Nanobody design against a PD-(D/E)XK nuclease domain-containing protein from Bacillota

Target sequence: MSPGGKGTKTGAFWEQVIKPVLEIHYSGLFQTHVPVGNQLFGATYYADFVVQDDTGGIIVSAKWQQVRGTAEQKLLYEIASLISIIRNSDKYRKAYVVLGGTGFSRGARSFLLHNKHLEVLADGYLVEVISLEDFLARANRGEL

Starting nanobody, numbered sequentially rather than by an antibody scheme: EVQLVESGGGLVQAGGSLRLSCVASGITLGSGFNAWYRQPPGNERDWVATIQGGSTSYADSVKGRFTVSRDNAKNTLYLQMNSLEPEDTATYYCWDGRNRIWGQGTLVTVSS

Backbone model:
């Protein structure tokens, strides 16, 4: 995990929060900090988790914003990059973008959690934006 | 076998209503991520509505006229379409995000 910014403790937090829930139904079936492909402008995209099942890899990207900031402005670029990665690979079938923290603006939370990227990005259905709480519930049921 | 089957399309006059159904078999829709898309003749497939858990969202062009819902006892996704206009003419598809499958589509034709 890369140190710095408001995400410095995020890797350890995600391992403490998400990993135990993944162990319920996906023990031995997931990896952390995985290079999954290239973003639209060329940089490598590192997923927080990749969960494997019979149908392929599921990318999990956790986005934490505890205080108001500009990180939310980059999320549409990241969603578009994930769409591109999934389309250009036979390894991954979908991505979850998991939102955590209280710092997202009301407009950003509404847009992101209602998956309004579906209106503006072709093949947007490949990426599901989901709250941390709903993601954990789904993972706990083995329904990712 | 895993599939989604849409029904309820047909010919309707402008201002009318239709209710589309999408019955899932071999999978459970549950509280998952499901969507309606439509493809107008000669055009790309456009997003219409999403239901995710108990939350719904709509494309601006249909907001206030269309309602997506899900009946888990019947394992069925619905799209209630009111105040239909000729621009709503399209083949309508349902999508299941967990299994990444599309239905075969149902044609809606709105005459003026």
């Amino acid at each position: 995990m890369s140190p710095g910014g408001k995400g410095t403790k995020t890797g350890a937090f995600w391992e403490q929060v998400i990993k135990p829930v993944l162990e319920i139904h996906y023990s031995g079936l997931f990896q952390t900090h995985v290079p999954v492909g290239n973003q639209l402008f060329g940089a490598t995209y590192y997923a927080d988790f990749v969960v494997q099942d019979d149908t392929g890899g599921i990318i999990v990207s956790a986005k934490w914003q505890q205080v108001r900031g500009t990180a939310e402005q980059k999320l549409l670029y990241e969603i578009a990059s994930l769409i591109s990665i999934i389309r250009n690979s036979d390894k991954y079938r979908k991505a979850y973008v998991v939102l955590g923290g209280t710092g997202f603006s009301r407009g950003a939370r509404s847009f992101l959690l209602h998956n309004k990227h579906l209106e503006v990005l072709a093949d947007g259905y490949l990426v599901e934006v989901i709250s941390l709480e709903d993601f954990l519930a789904r993972a706990n049921r083995g329904e990712l | 076998e895993v599939q989604l089957v849409e029904s309820g399309g047909g010919l309707v006059q402008a201002g009318g209503s239709l209710r589309l159904s999408c019955v899932a078999s071999g999978i459970t829709l549950g509280s998952g991520f499901n969507a309606w898309y439509r493809q107008p003749p000669g055009n790309e497939r456009d997003w219409v509505a999403t239901i995710q858990g108990g939350s719904t969202s709509y494309a601006d062009s249909v907001k206030g006229r269309f309602t997506v819902s899900r009946d888990n006892a019947k394992n069925t996704l619905y799209l209630q379409m009111n105040s239909l206009e000729p621009e709503d003419t399209a083949t309508y598809y349902c999508w299941d995000g967990r299994n990444r499958i599309w239905g075969q589509g149902t044609l809606v034709t709105v005459s003026s």

All structures here are models, so every effect on binding is a prediction rather than a measurement.

The first candidate is Q52→F, in the binder's CDR2. The glutamine hydrogen-bonds to the target's N115 and E128 and to the backbone of V129. Predicted affinity is far lower, and the starting design remains the parent. The model cannot place the variant reliably, probably because a bulky phenyl ring offers these polar groups no hydrogen bond.

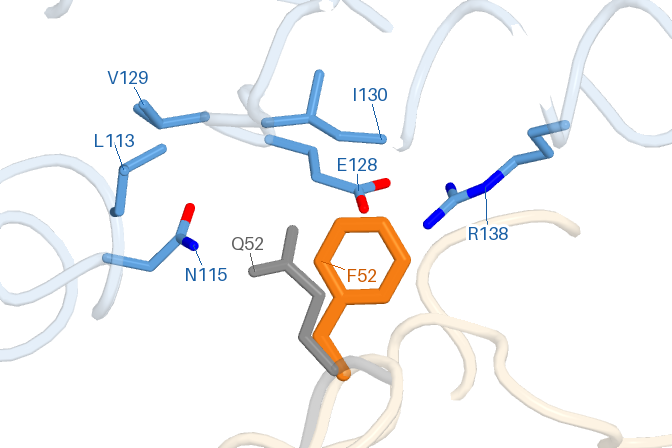
Q52→F laid onto the parent's pose near N115, E128 and V129, with the old side chain gray, the new one orange and target residues blue. Throughout, dashed lines are the polar contacts of just the one model drawn; the text follows the consensus of the predictions, so the two can differ.

S55→N changes a CDR2 serine that only grazes the target's H114. This candidate is expected to be a stronger binder and becomes the parent. The asparagine brushes both L113 and H114 on the target. Its longer reach may help, though such faint contacts do not really explain the gain.

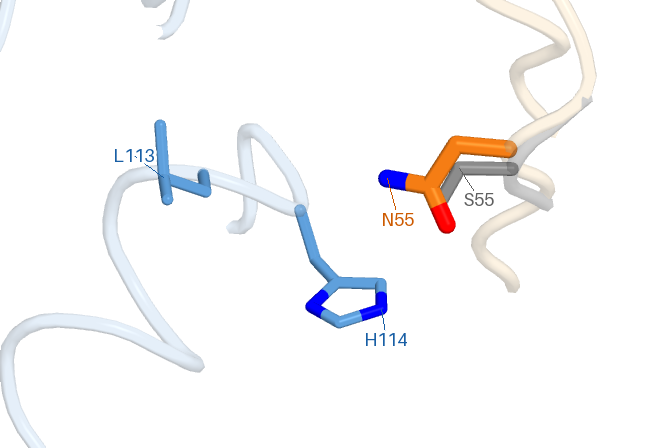
S55→N beside the target's L113 and H114.

Q52→R replaces the glutamine that, in this parent, hydrogen-bonds to the target's E128 and the V129 backbone. It comes out far behind in the prediction and is dropped. No dependable binding pose emerges. Arginine could in principle pair with E128, but it may be too long for the site, and the target's R138 is close enough to make a positive charge unwelcome.

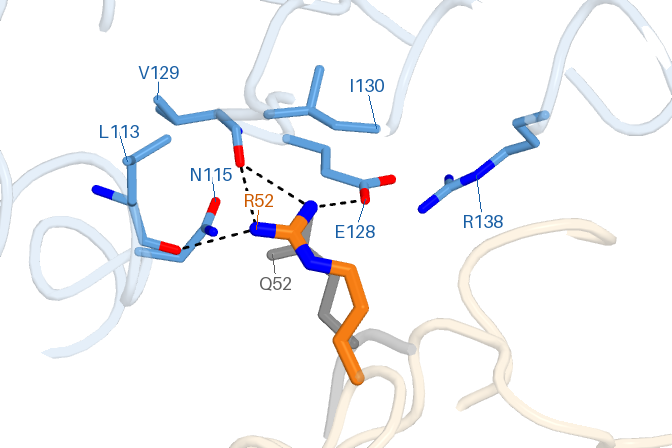
Q52→R with the target's N115, E128, V129 and R138.

In CDR1, G32→V adds a side chain where the glycine lightly touches the target's R138. Predicted affinity is lower, so the glycine stays. Valine skims the target's R138 and E143, while the binder's F33 gains packing on L118 and its Q52 on E128. These contacts do not account for the loss; the loop may need glycine's backbone freedom.

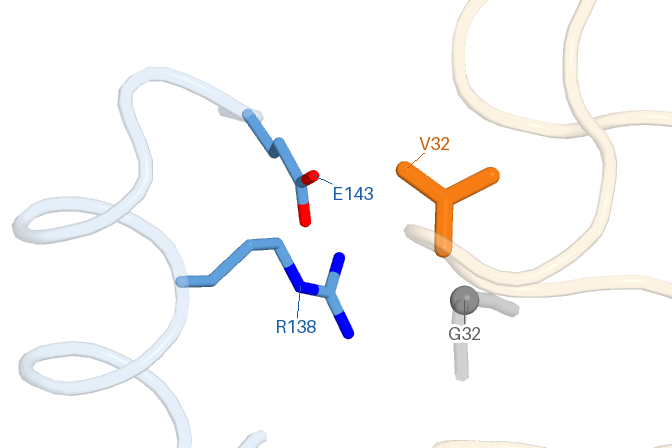
G32→V near the target's R138 and E143.

T56→Y alters a CDR2 threonine in marginal contact with the target's H114. Predicted affinity is about the same, and the parent is kept. Tyrosine makes no more of H114 than threonine does, suggesting that this side chain lies mostly outside the interface.

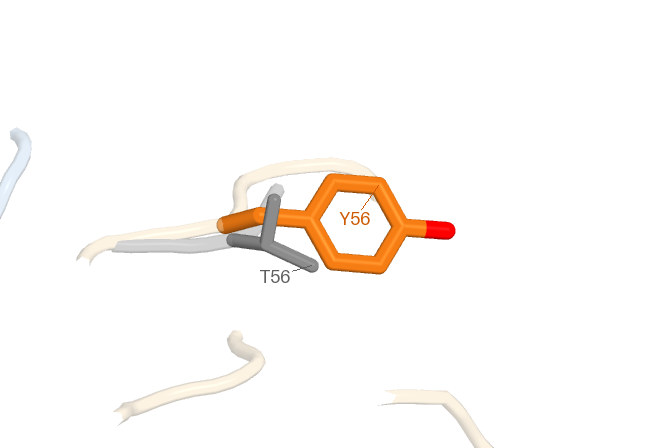
T56→Y, with no target residue close enough to draw.

The CDR3 mutation R100→Y removes an arginine that packs against the target's R93 and K94, despite sharing their positive charge. The candidate is expected to be a much weaker binder and is set aside. Its position on the target is uncertain. Relieving the repulsion is apparently not enough, perhaps because a rigid ring cannot stand in for a long, flexible chain with a polar tip.

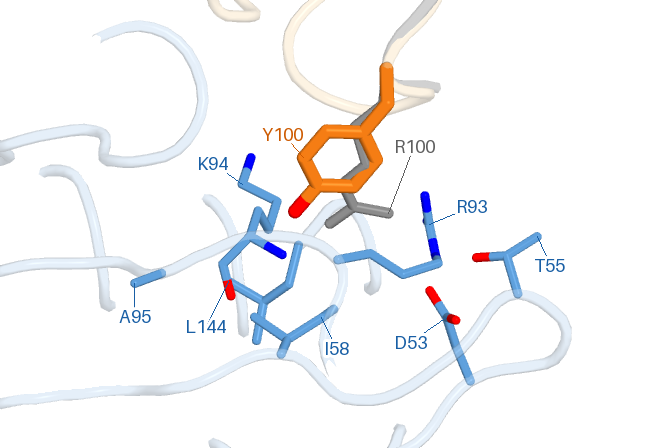
R100→Y laid onto the parent's pose near the target's R93 and K94.

G97→D, also in CDR3, replaces a glycine whose backbone hydrogen-bonds to the target's K94. The prediction puts it far behind, and it is not carried forward. Aspartate packs on K94 and forms a salt bridge with it, but also sits near the target's negative E128. The binder's F33 gains contact with L118, while its Y37 loses Y125. Repulsion or a disturbed loop probably costs more than the salt bridge returns.

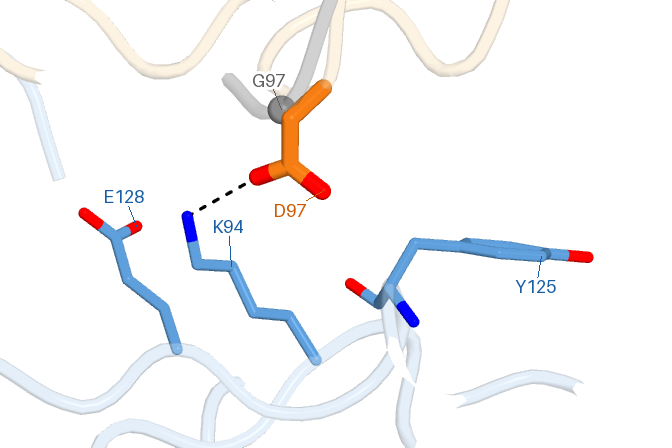
G97→D with the target's K94, Y125 and E128.

W95→I exchanges a CDR3 tryptophan that rests against the target's Y125. Predicted affinity is higher, and this becomes the parent. Isoleucine still packs on Y125, and the binder's F33 now reaches both L118 and Y125. The binder's R98 gains a backbone hydrogen bond to the target's R93, while G97 loses its bond to K94. The smaller hydrophobic side chain seems to let its neighbors settle closer to the target.

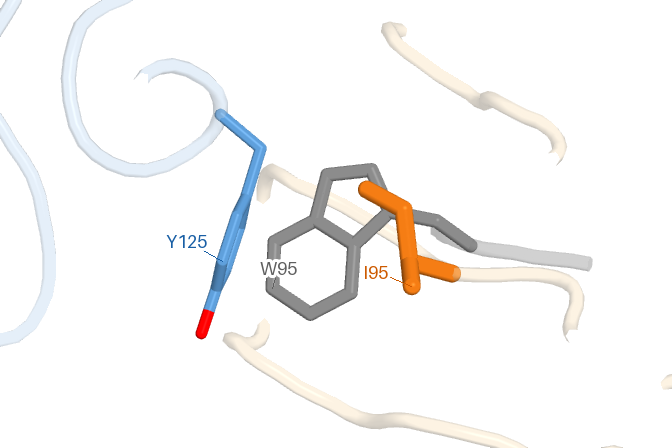
W95→I against the target's Y125.

T50→M lengthens a CDR2 side chain that scarcely reaches the target's L118. It comes out ahead in the prediction and is adopted as the parent. Methionine packs on the target's H114, N115 and L118, although the binder's Q52 gives up a hydrogen bond to N115. The flexible, nonpolar chain likely fills space that threonine leaves empty.

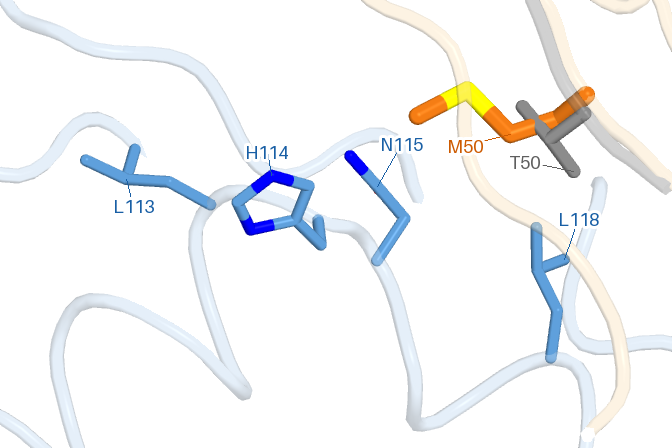
T50→M with the target's H114, N115 and L118.

Q52→N shortens the glutamine, which now packs on the target's E128 and hydrogen-bonds to it and to the V129 backbone. This candidate is expected to be a weaker binder, so glutamine is retained. Asparagine bonds to the target's E128 and R138 but misses V129. The binder's M50 also loses H114, and its N55 loses a hydrogen bond that it makes to the L113 backbone in the parent. The site appears to need glutamine's length as well as its amide.

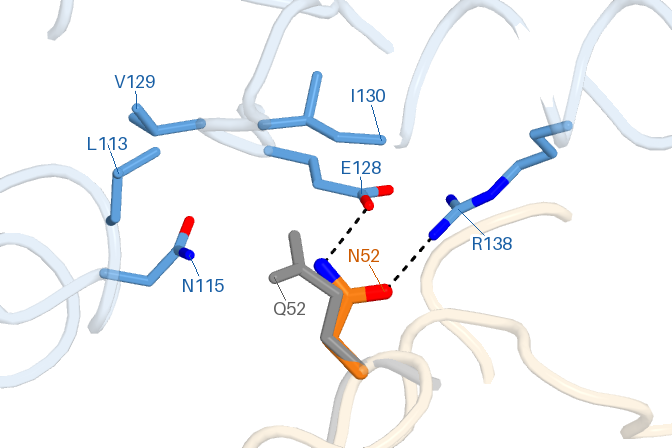
Q52→N near the target's E128, V129 and R138.

F33→G strips out a CDR1 ring that lies against the target's N115, L118, Y125 and E128. Predicted affinity is far lower, and the mutation is discarded. The model finds no convincing arrangement for the complex, plausibly because glycine leaves a cavity in the middle of the interface.

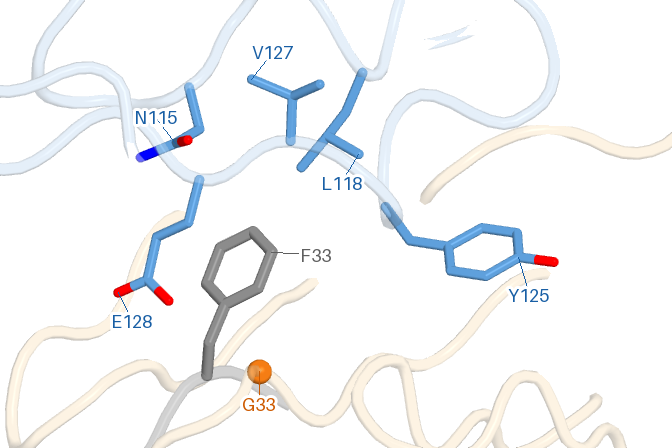
F33→G with the target's N115, L118, Y125 and E128.

R100→L changes an arginine that, in the current parent, packs on the target's I86, R93 and L126 and hydrogen-bonds to the Y92 backbone. It falls far behind in the prediction, leaving the parent in place. As with tyrosine, the pose is unreliable. Leucine might suit I86 and L126, but neither replacement combines arginine's flexible reach with its hydrogen-bonding tip, which may be what matters.

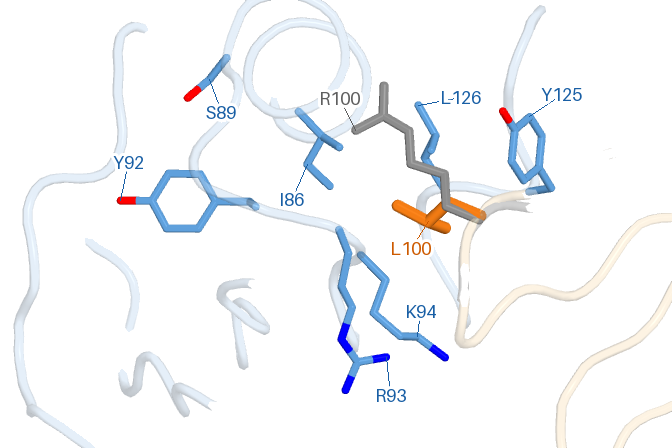
R100→L laid onto the parent's pose near the target's I86, Y92, R93 and L126.

N99→D puts a negative charge on a CDR3 residue that just brushes the target's R93. The candidate comes out level in the prediction and is not kept. Aspartate only grazes the target's T55 and R93, forming no salt bridge. The binder's Q52 loses its packing on E128, while its K63 and R98 move away from the target's like-charged K116 and R93. These small shifts may cancel out.

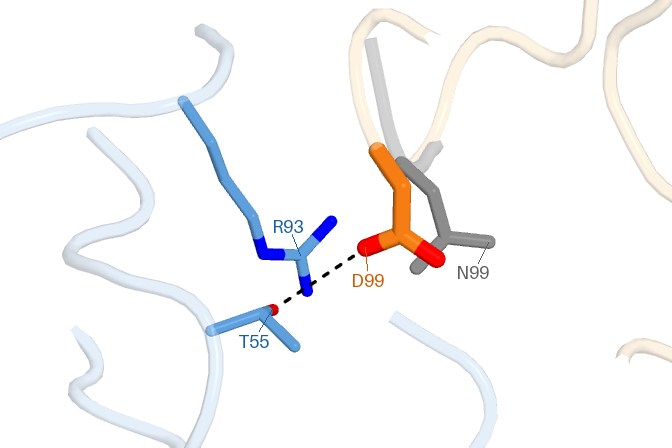
N99→D near the target's T55 and R93.

F33→L swaps the ring that contacts the target's N115, L118, Y125 and E128 for an aliphatic side chain. Predicted affinity is essentially unchanged, and phenylalanine stays. Leucine packs only on E128, but the binder's N55 gains a hydrogen bond to the target's H114 and its K63 moves away from K116. Hydrophobic bulk seems to count for more here than aromaticity or any particular contact of the ring.

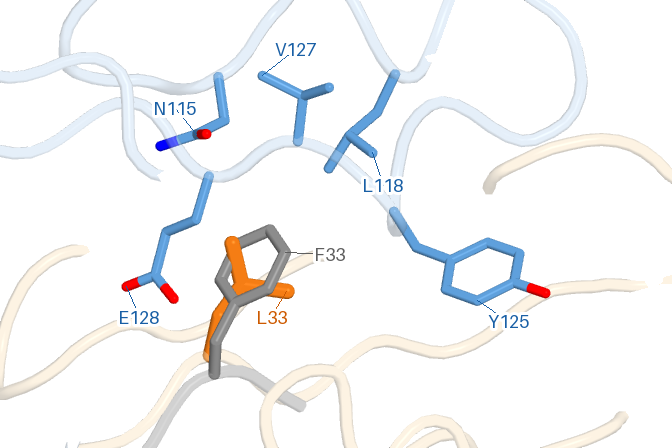
F33→L with the target's N115, L118, Y125 and E128.

T56→I returns to the threonine at the fringe of the target's H114. The candidate is expected to bind about as well as the parent, which is retained. Isoleucine hardly meets H114 either, supporting the idea that this position contributes little.

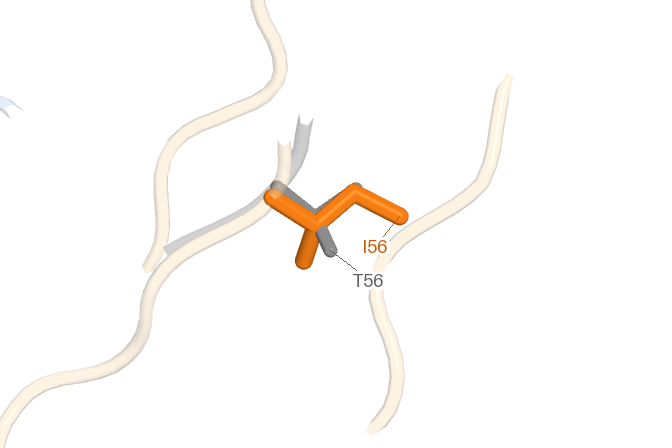
T56→I, with no target residue within drawing range.

F33→S puts a small polar residue in place of the ring packed on the target's N115, L118, Y125 and E128. It is expected to be a much weaker binder and is dropped. Serine makes only glancing contact with the target's E128 and R138, while the binder's M50 loses H114 and its N55 loses the bond to L113. Together with glycine and leucine, this suggests that the position needs a sizable nonpolar side chain.

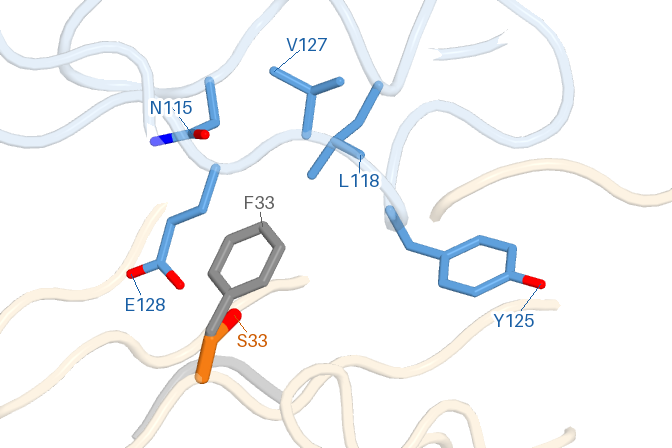
F33→S with the target's N115, L118, Y125 and E128.

R98→M replaces a CDR3 arginine that packs on the target's C-terminal E143 and L144 and hydrogen-bonds to their backbone. It also lies near the target's like-charged R93, to which its own backbone bonds. Predicted affinity is far lower, so arginine stays. Methionine keeps only the backbone bond to R93. Without a charged, hydrogen-bonding tip, it apparently cannot hold the end of the target chain.

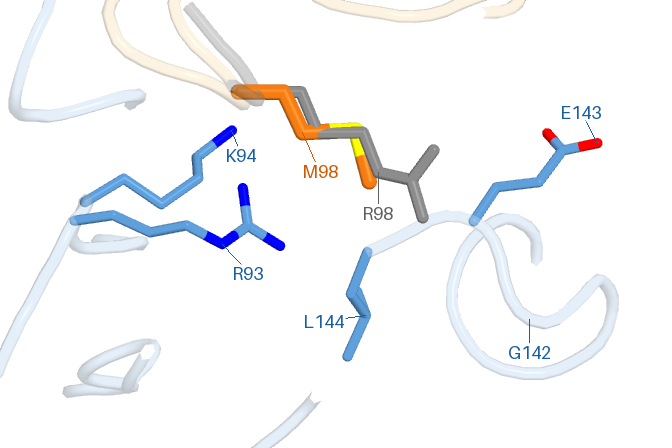
R98→M near the target's R93, E143 and L144.

The best design overall carries S55→N + W95→I + T50→M. It comes out far ahead of the starting nanobody in the prediction, and its interface is modeled with confidence.

Final sequence: EVQLVESGGGLVQAGGSLRLSCVASGITLGSGFNAWYRQPPGNERDWVAMIQGGNTSYADSVKGRFTVSRDNAKNTLYLQMNSLEPEDTATYYCIDGRNRIWGQGTLVTVSS

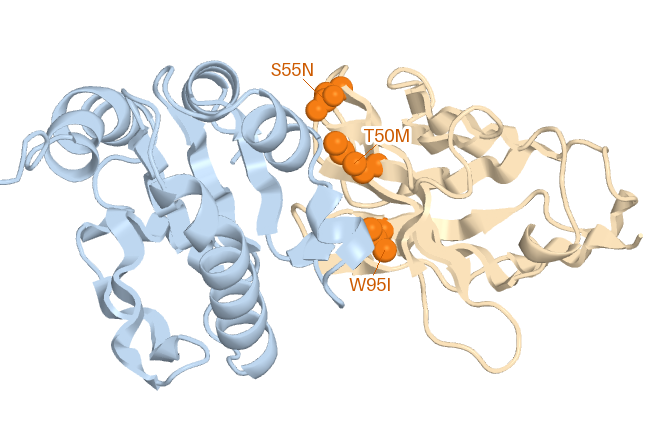
The final complex, with the target pale blue, the binder pale orange and the side chains that differ from the start as orange spheres.

Against this target, the predictions favor well-fitted hydrophobic side chains around its L118 and Y125. On the binder, that means phenylalanine or leucine at 33, methionine rather than threonine at 50, and isoleucine rather than tryptophan at 95. The framework's Y37, W47 and W102 pack on the same patch but are untested, as are the bonds from the binder's S31 to R141, S57 to H114, and Y58 and D60 to K116.

Around that patch, the predictions favor polar side chains that reach the target's backbone: Q52 to V129, N55 to L113, R98 to E143 and L144, and R100 to Y92. Binder positions 56 and 99 tolerate the changes tried without benefit. They argue against small residues at 33, a shorter, aromatic or charged substitute for Q52, valine or aspartate in place of the glycines at 32 and 97 respectively, and hydrophobic replacements for either CDR3 arginine, even where it sits near a positive charge on the target.